The target is a cytochrome b5 heme-binding domain-containing protein from Ostreococcus.

Target sequence: MATRDGDGDAATTFTPATLRALVERSNGALCAFACDGVVFDATLGKDFYGVGGPYAALNGRDATRALATMKINVSDADEALGARGLTEEELKTLGEWRAKFESKYPRLGTFERRGEGN

Starting minibinder: MELTEEDEEKIEKRLKEIIEEAEYLREEDKEDADDVFKFPERLYRKFVKIRKKRKEVNPAAYAFFLEFMFFVLEILERVIKRLLKKLRKR

Predicted starting complex, target first:
Amino acid sequence: MATRDGDGDAATTFTPATLRALVERSNGALCAFACDGVVFDATLGKDFYGVGGPYAALNGRDATRALATMKINVSDADEALGARGLTEEELKTLGEWRAKFESKYPRLGTFERRGEGN
Amino acid sequence: MELTEEDEEKIEKRLKEIIEEAEYLREEDKEDADDVFKFPERLYRKFVKIRKKRKEVNPAAYAFFLEFMFFVLEILERVIKRLLKKLRKR
């Protein structure tokens, strides 16, 4: 928790508000979203996640459910549910997305909707 | 990749097929608003745009884009085929 060490698993925890603010403050320079509890820097994929891209709505959001269900928009309700109640097929799809992101994008940190007292 | 035109043609052909199948599903099963029917069309539009500008895109970024298109197509094709199978079973 002290010094950031670069592997992304120890220091930075994003909430919905802080993740959204990070992306908004970038003025289009950063594409980032959460998938299955991990926040990825997906800027290399900006043709998909940037303005005008087919997945632009994921940017700055928890995309877990949208990716698992192959939806192109993230509702507040879907974001709140995360992975809860996904079918086995949807969990398999989520796993495929998660593995692809792990192979292609840097990890920025982890994602939590709200902890106790946050 | 040296043979990007071959990959582009494969992607375009597969996208057009998926779009036709998704349209058939939407016409036959309108119970819920499901973005899986809209995504193939949006993906195709983005693919066409990027392909037209490929000379302006960094070659590594373009290769990444094509590889990602194949990944997304694999998932979409599986989802659409499953839904078509359900529709015919009913």

All structures here are predicted, and every verdict on binding is computed from them rather than measured.

What does p.Phe68Tyr+p.Met69Phe+p.Arg82Glu do in the binder's third helix? Predicted affinity falls sharply, and the starting design remains the incumbent, the best so far. Originally, Phe68 lies against target Phe48, Tyr49, Trp97 and Lys100, Met69 meets target Phe48, and Arg82 forms a salt bridge with target Glu89. The variant has no reliable pose, so crowding by larger side chains and repulsion from the reversed charge are only possibilities.

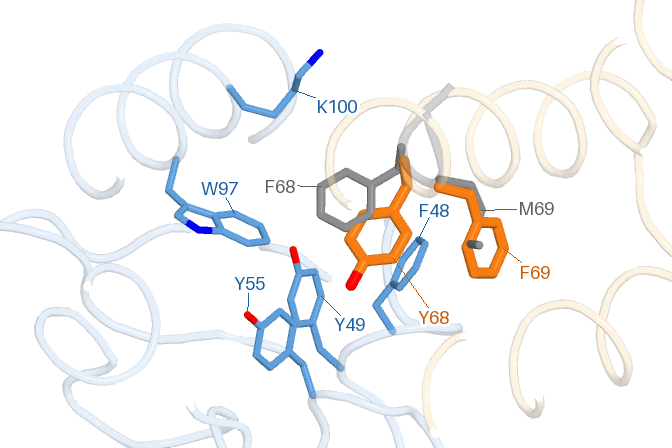
p.Phe68Tyr+p.Met69Phe, laid onto the earlier pose near target Phe48, Tyr49 and Trp97, with old side chains gray, new ones orange and target residues blue. Here and below, any dashes link polar atoms that lie close in one sampled model; the text counts only contacts that most of the models share.

How does p.Glu67Ala+p.Phe68Ala fare in the same helix? It is predicted to impair binding severely. Alanine can replace neither Glu67's salt bridges to target Lys100 and Lys104 nor Phe68's aromatic packing. No dependable pose emerges, and the two losses cannot be weighed separately.

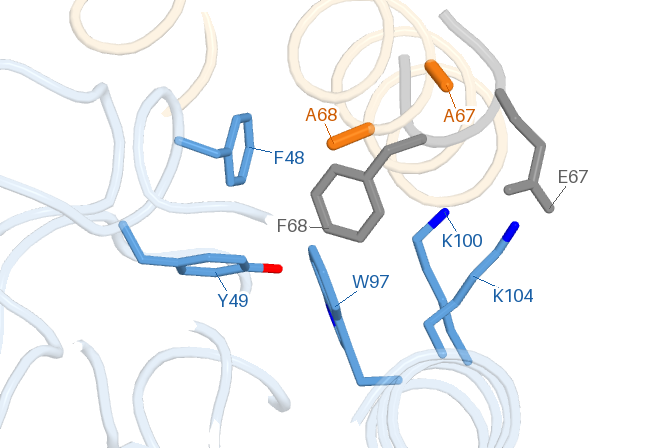
p.Glu67Ala+p.Phe68Ala beside target Phe48, Trp97, Lys100 and Lys104.

What about p.Phe71Met, one turn along? This substitution is expected to hurt. Phe71 rests on target Glu96, Trp97 and Lys100, whereas methionine shifts to Lys100, Phe101 and Lys104. Binder Glu74 also takes over from Glu67 in pairing with target Lys100. The flat ring probably holds the helix against the tryptophan better than a flexible chain does.

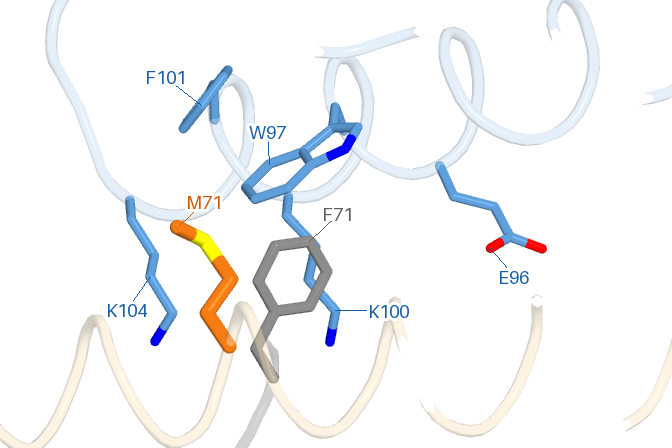
p.Phe71Met with target Glu96, Trp97, Lys100, Phe101 and Lys104.

What follows from p.Glu67Arg+p.Phe71Trp? Predicted affinity drops steeply, and the binder cannot be placed with confidence. Arginine puts a positive charge where glutamate paired with two target lysines, and tryptophan may be too bulky for Phe71's site. Either could be responsible.

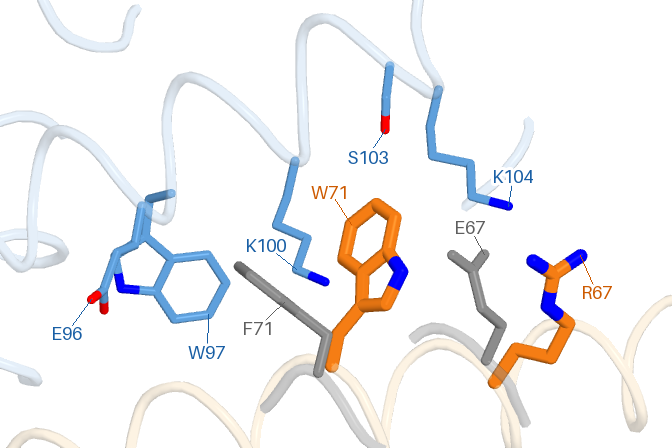
p.Glu67Arg+p.Phe71Trp near target Trp97, Lys100 and Lys104.

How does p.Arg78Gln, later in the third helix, compare? It is predicted to impair binding. Arg78 forms a salt bridge with target Glu96, which neutral glutamine only grazes, and a few packing contacts elsewhere lapse. The bridge seems to outweigh any repulsion between arginine and nearby target Lys92.

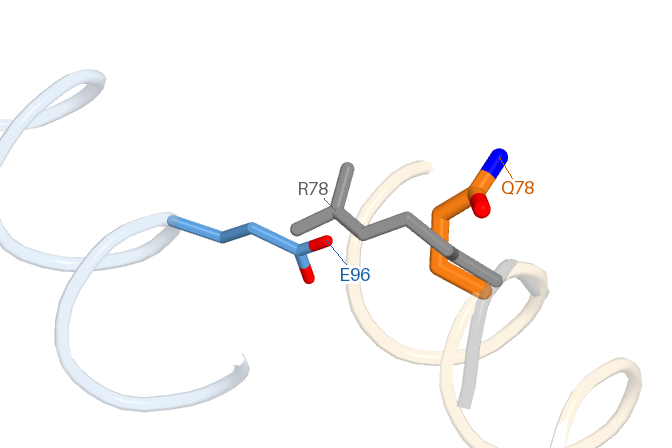
p.Arg78Gln beside target Glu96, with the old binder laid onto the new pose.

What does p.Ala60Glu+p.Glu67Asp bring to this helix? Predicted affinity is essentially unchanged, so the incumbent stays. Binder position 60 has no lasting target contact with either residue. Asp67 keeps both salt bridges to target Lys100 and Lys104, suggesting that a shorter acid serves equally well.

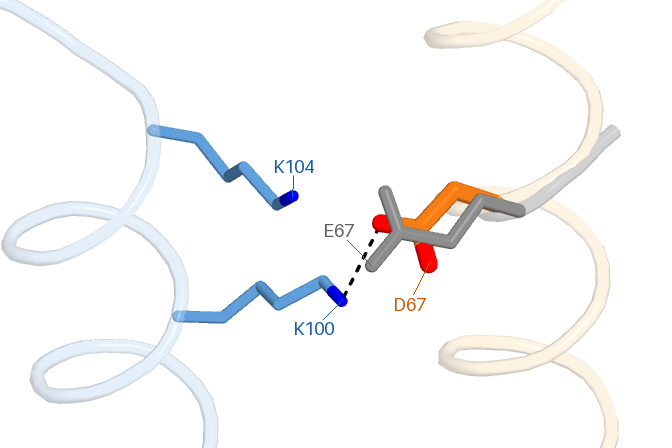
p.Glu67Asp with target Lys100 and Lys104.

What happens with p.Lys46Glu+p.Glu67Ile, spanning the second and third helices? The pair is expected to hurt badly, and no trustworthy pose is found. Binder Lys46 hydrogen-bonds to the backbone of target Asp47 and lies along Gly53 and Pro54. Glutamate there could repel Asp47, while isoleucine at 67 cannot form the lysine bridges. Their shares of the damage are unknown.

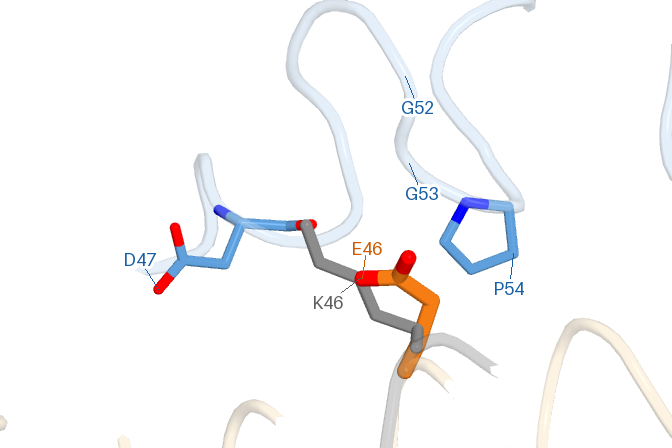
p.Lys46Glu near target Asp47, Gly53 and Pro54.

How does p.Glu67Asp+p.Val79Tyr perform in the third helix? It is predicted to improve binding and becomes the incumbent. Asp67 again holds both target lysines. Tyr79 settles against target Met70, which valine scarcely reached, and binder Val72 gains contact with target Trp97. The large ring on the methionine is a plausible source of the gain, though this substitution is never tested alone.

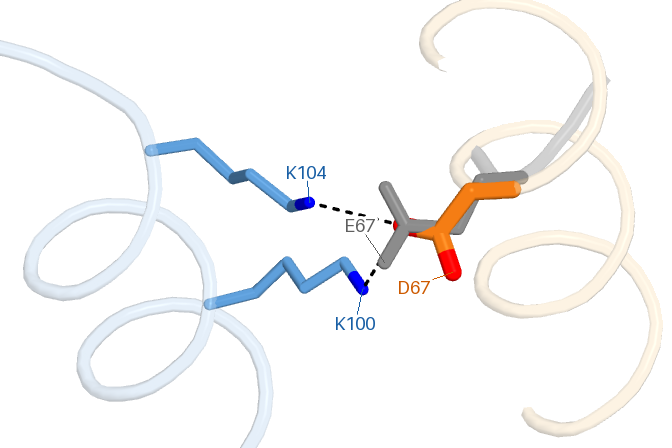
p.Glu67Asp between target Lys100 and Lys104.

What is the effect of p.Ile75Val, one turn earlier? Predicted affinity falls. Isoleucine touches target Met70 and Trp97, but valine, one carbon smaller, keeps only Met70. Binder Phe39 loses its own contact with that methionine too. Position 75 apparently needs enough length to reach the tryptophan.

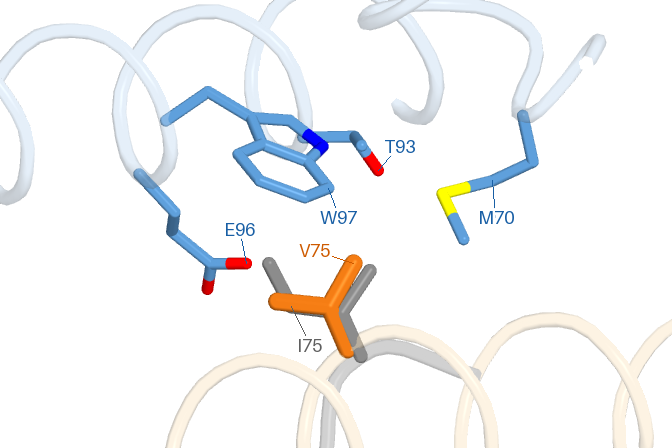
p.Ile75Val with target Met70, Thr93, Glu96 and Trp97.

And p.Met69Arg+p.Val72Leu, in the middle of the helix? This variant is predicted to impair binding greatly and yields no reliable pose. In the incumbent, Met69 contacts target Phe48 and Val72 contacts target Trp97. Burying a charge among these rings could be costly, but a poor fit for leucine cannot be excluded.

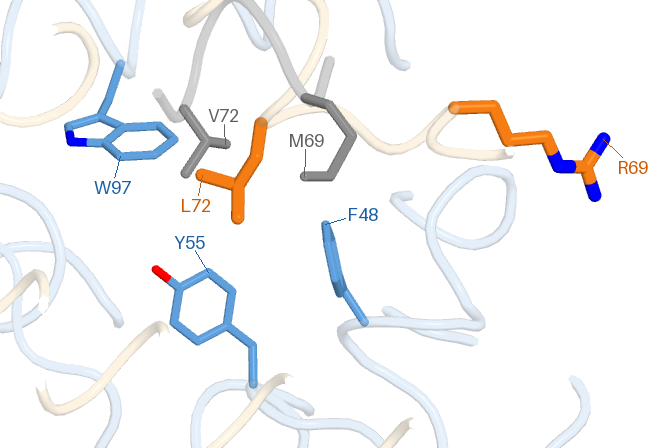
p.Met69Arg+p.Val72Leu near target Phe48, Tyr55 and Trp97.

What does p.Phe68Asp do? It is expected to help, and it is carried forward. Aspartate gives up the ring's contacts with target Tyr49, Trp97, Lys100 and Phe101, but still touches Phe48, forms a salt bridge with Lys104 and hydrogen-bonds to Tyr105. The backbone of binder Phe64 gains a hydrogen bond to target Lys104 as well. Although this site looks hydrophobic, satisfying its polar edge seems to be worth more than filling it with a ring.

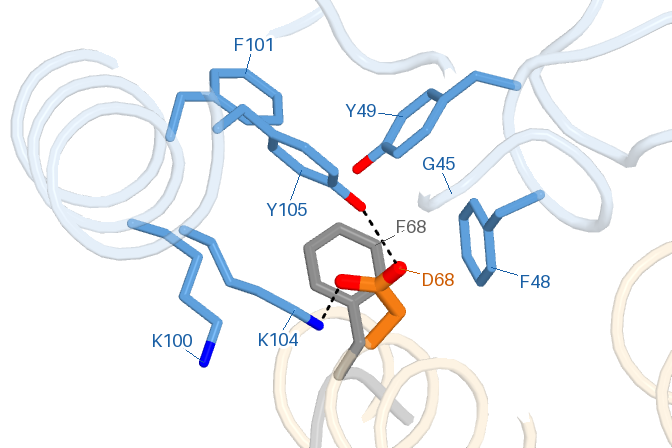
p.Phe68Asp among target Phe48, Tyr49, Lys104 and Tyr105.

How about p.Phe64Leu+p.Arg78Val, toward opposite ends of that helix? Predicted affinity declines. Phe64 lies against target Leu44, Lys104 and Tyr105, while leucine merely brushes Leu44 and the backbone hydrogen bond goes. Val78 cannot keep the bridge to target Glu96. Losing that bridge was unfavorable before, so the cost of leucine itself is uncertain.

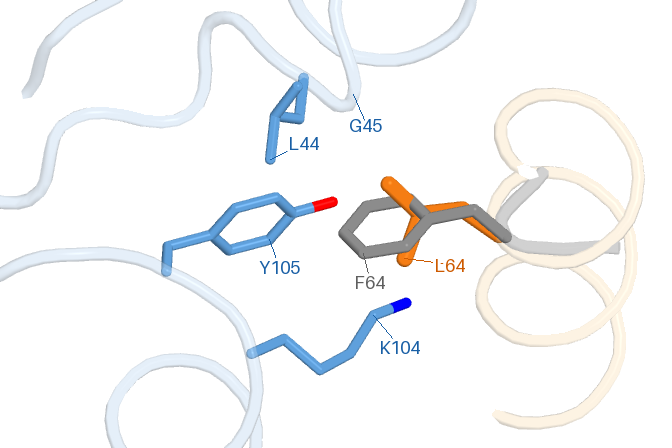
p.Phe64Leu with target Leu44, Lys104 and Tyr105.

Does p.Lys16Ile, in the first helix, change anything? Predicted affinity holds about level, and the substitution is not kept. Neither side chain makes steady contact with the target, so the added hydrophobic surface has no partner there.

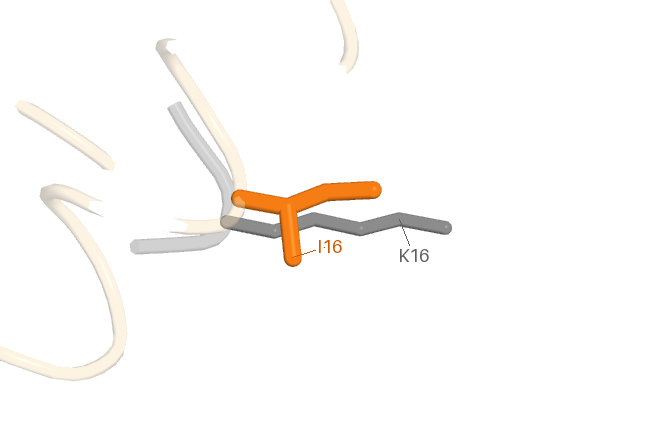
p.Lys16Ile, with no target residue close enough to be drawn.

What comes of p.Asp68Leu+p.Tyr79Lys+p.Arg82Tyr? Together they are expected to hurt. Leu68 contacts target Phe48 and Tyr49 but forfeits the polar bonds to Lys104 and Tyr105. Lys79 leaves target Met70 and only skims Thr69, and Tyr82 loses the link to target Glu89. With three sites weakened at once, none can be singled out.

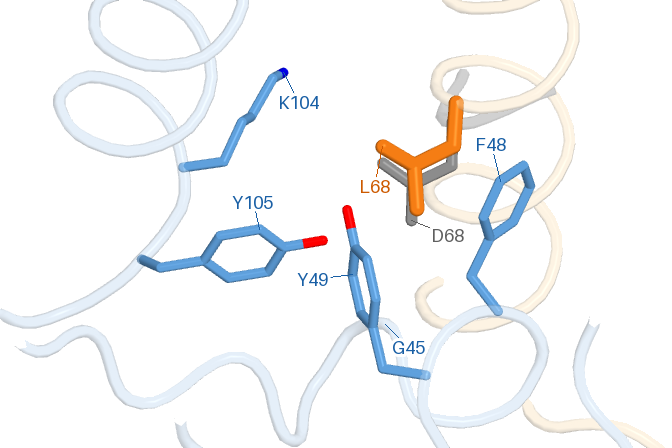
p.Asp68Leu beside target Phe48, Tyr49, Lys104 and Tyr105.

How does p.Arg82Asn fare near the end of the third helix? It is predicted to leave binding much as it was, and arginine stays. A hydrogen bond to target Glu89 replaces the salt bridge, and binder Phe39 regains target Met70. A neutral polar partner appears sufficient at this edge.

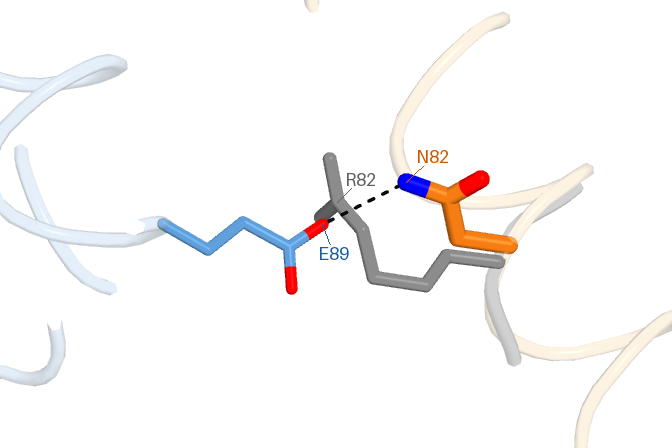
p.Arg82Asn with target Glu89.

What does p.Leu76Asn do, farther in? Predicted affinity rises, making this the new incumbent. Leucine lay against target Met70, whereas asparagine hydrogen-bonds to target Tyr55. Binder Val72 also shifts from target Trp97 to Tyr55. Giving the tyrosine a polar partner probably more than repays the lost packing.

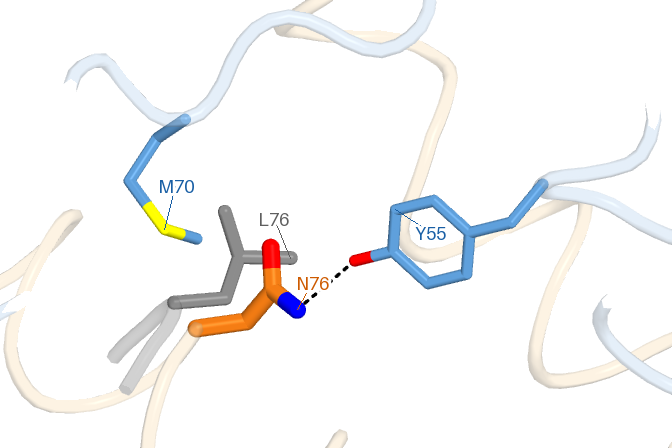
p.Leu76Asn with target Tyr55 and Met70.

How does p.Asp68Glu compare? Predicted affinity barely moves, so aspartate is retained. Glutamate preserves the bonds to target Lys104 and Tyr105 and adds a hydrogen bond to Tyr49, while binder Asp67 stops packing against target Lys104. The extra contacts bring no clear gain, which suggests that the acidic group matters more than its reach.

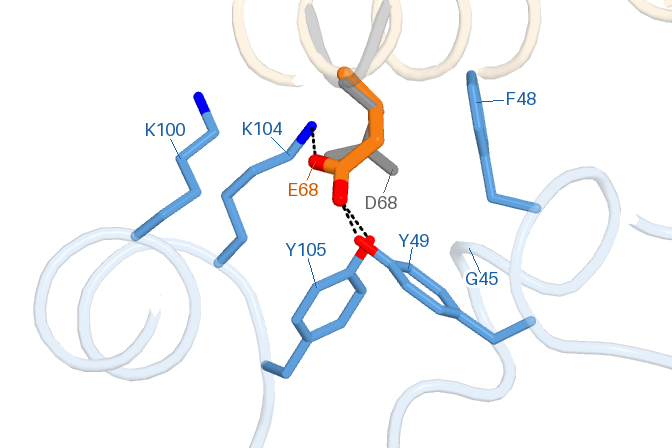
p.Asp68Glu among target Phe48, Tyr49, Lys104 and Tyr105.

What about p.Asp68Met+p.Tyr79Gln? It is predicted to impair binding heavily. Met68 touches target Phe48, Lys100 and Lys104 without the acid's polar bonds, and Gln79 still meets target Met70, though with no ring. The hydrogen bonds from binder Phe64 to target Lys104 and from binder Asn76 to target Tyr55 also disappear. This fits a preference for an acid at 68, but glutamine may contribute.

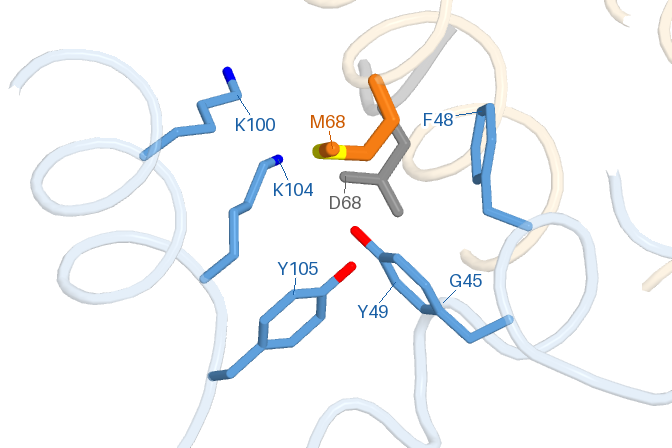
p.Asp68Met near target Phe48, Lys100, Lys104 and Tyr105.

What results from p.Phe39Ile+p.Val72Met+p.Ile75Met, across the second and third helices? The combination is expected to help and replaces the incumbent. Ile39 keeps target Tyr55 and Ile72 but releases Pro54. Met72 adds target Tyr49 and Trp97 to valine's Phe48 and Tyr55, and Met75 trades target Met70 for Glu96 while holding Thr93 and Trp97. Flexible methionines may mold well to the aromatic cluster, although the credit belongs to the three substitutions jointly.

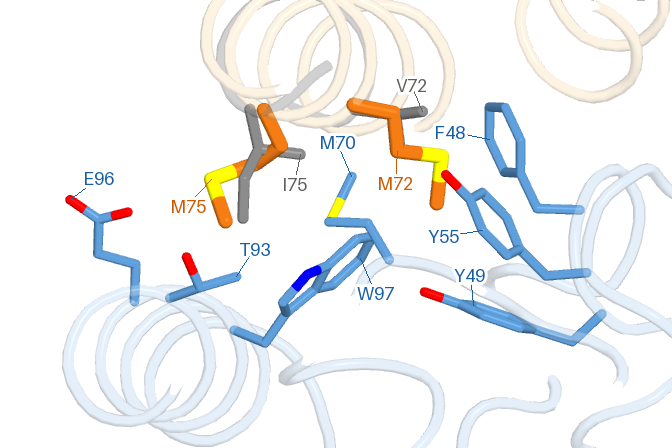
p.Val72Met+p.Ile75Met against target Phe48, Tyr49, Tyr55, Thr93 and Trp97.

This variant is the best overall, with a confidently modelled interface and predicted binding far better than at the start. It carries p.Phe39Ile+p.Glu67Asp+p.Phe68Asp+p.Val72Met+p.Ile75Met+p.Leu76Asn+p.Val79Tyr.

Final sequence: MELTEEDEEKIEKRLKEIIEEAEYLREEDKEDADDVFKIPERLYRKFVKIRKKRKEVNPAAYAFFLDDMFFMLEMNERYIKRLLKKLRKR

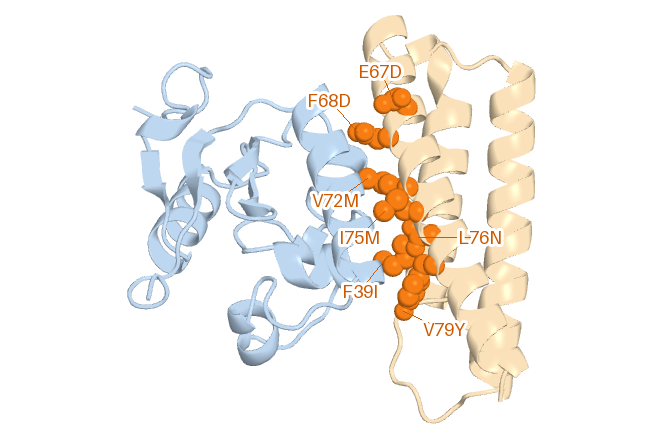
The whole final complex, with the target pale blue, the binder pale orange and the side chains that differ from the start as orange spheres.

The predictions favor a binder whose third helix covers the target's Phe48, Tyr49, Tyr55 and Trp97 with nonpolar side chains: phenylalanine at binder position 71 and, in the best design, methionines at 69, 72 and 75. Rings at 64 and 79 flank this core, on target Leu44 and Met70 respectively, while the second helix supplies Ile39 against target Tyr55 and Lys46 beside target Asp47.

Around the core, the predictions favor matched polar groups: an acid at 67 for target Lys100 and Lys104, another at 68 for Lys104 and Tyr105, asparagine at 76 for Tyr55, arginine at 78 for Glu96, and arginine or asparagine at 82 for Glu89. They disfavor methionine at 71, shortening 75 and neutralizing 78. On the less certain evidence of combined substitutions, they also warn against removing either acid, reversing the charge at 46 or putting a charge at 69.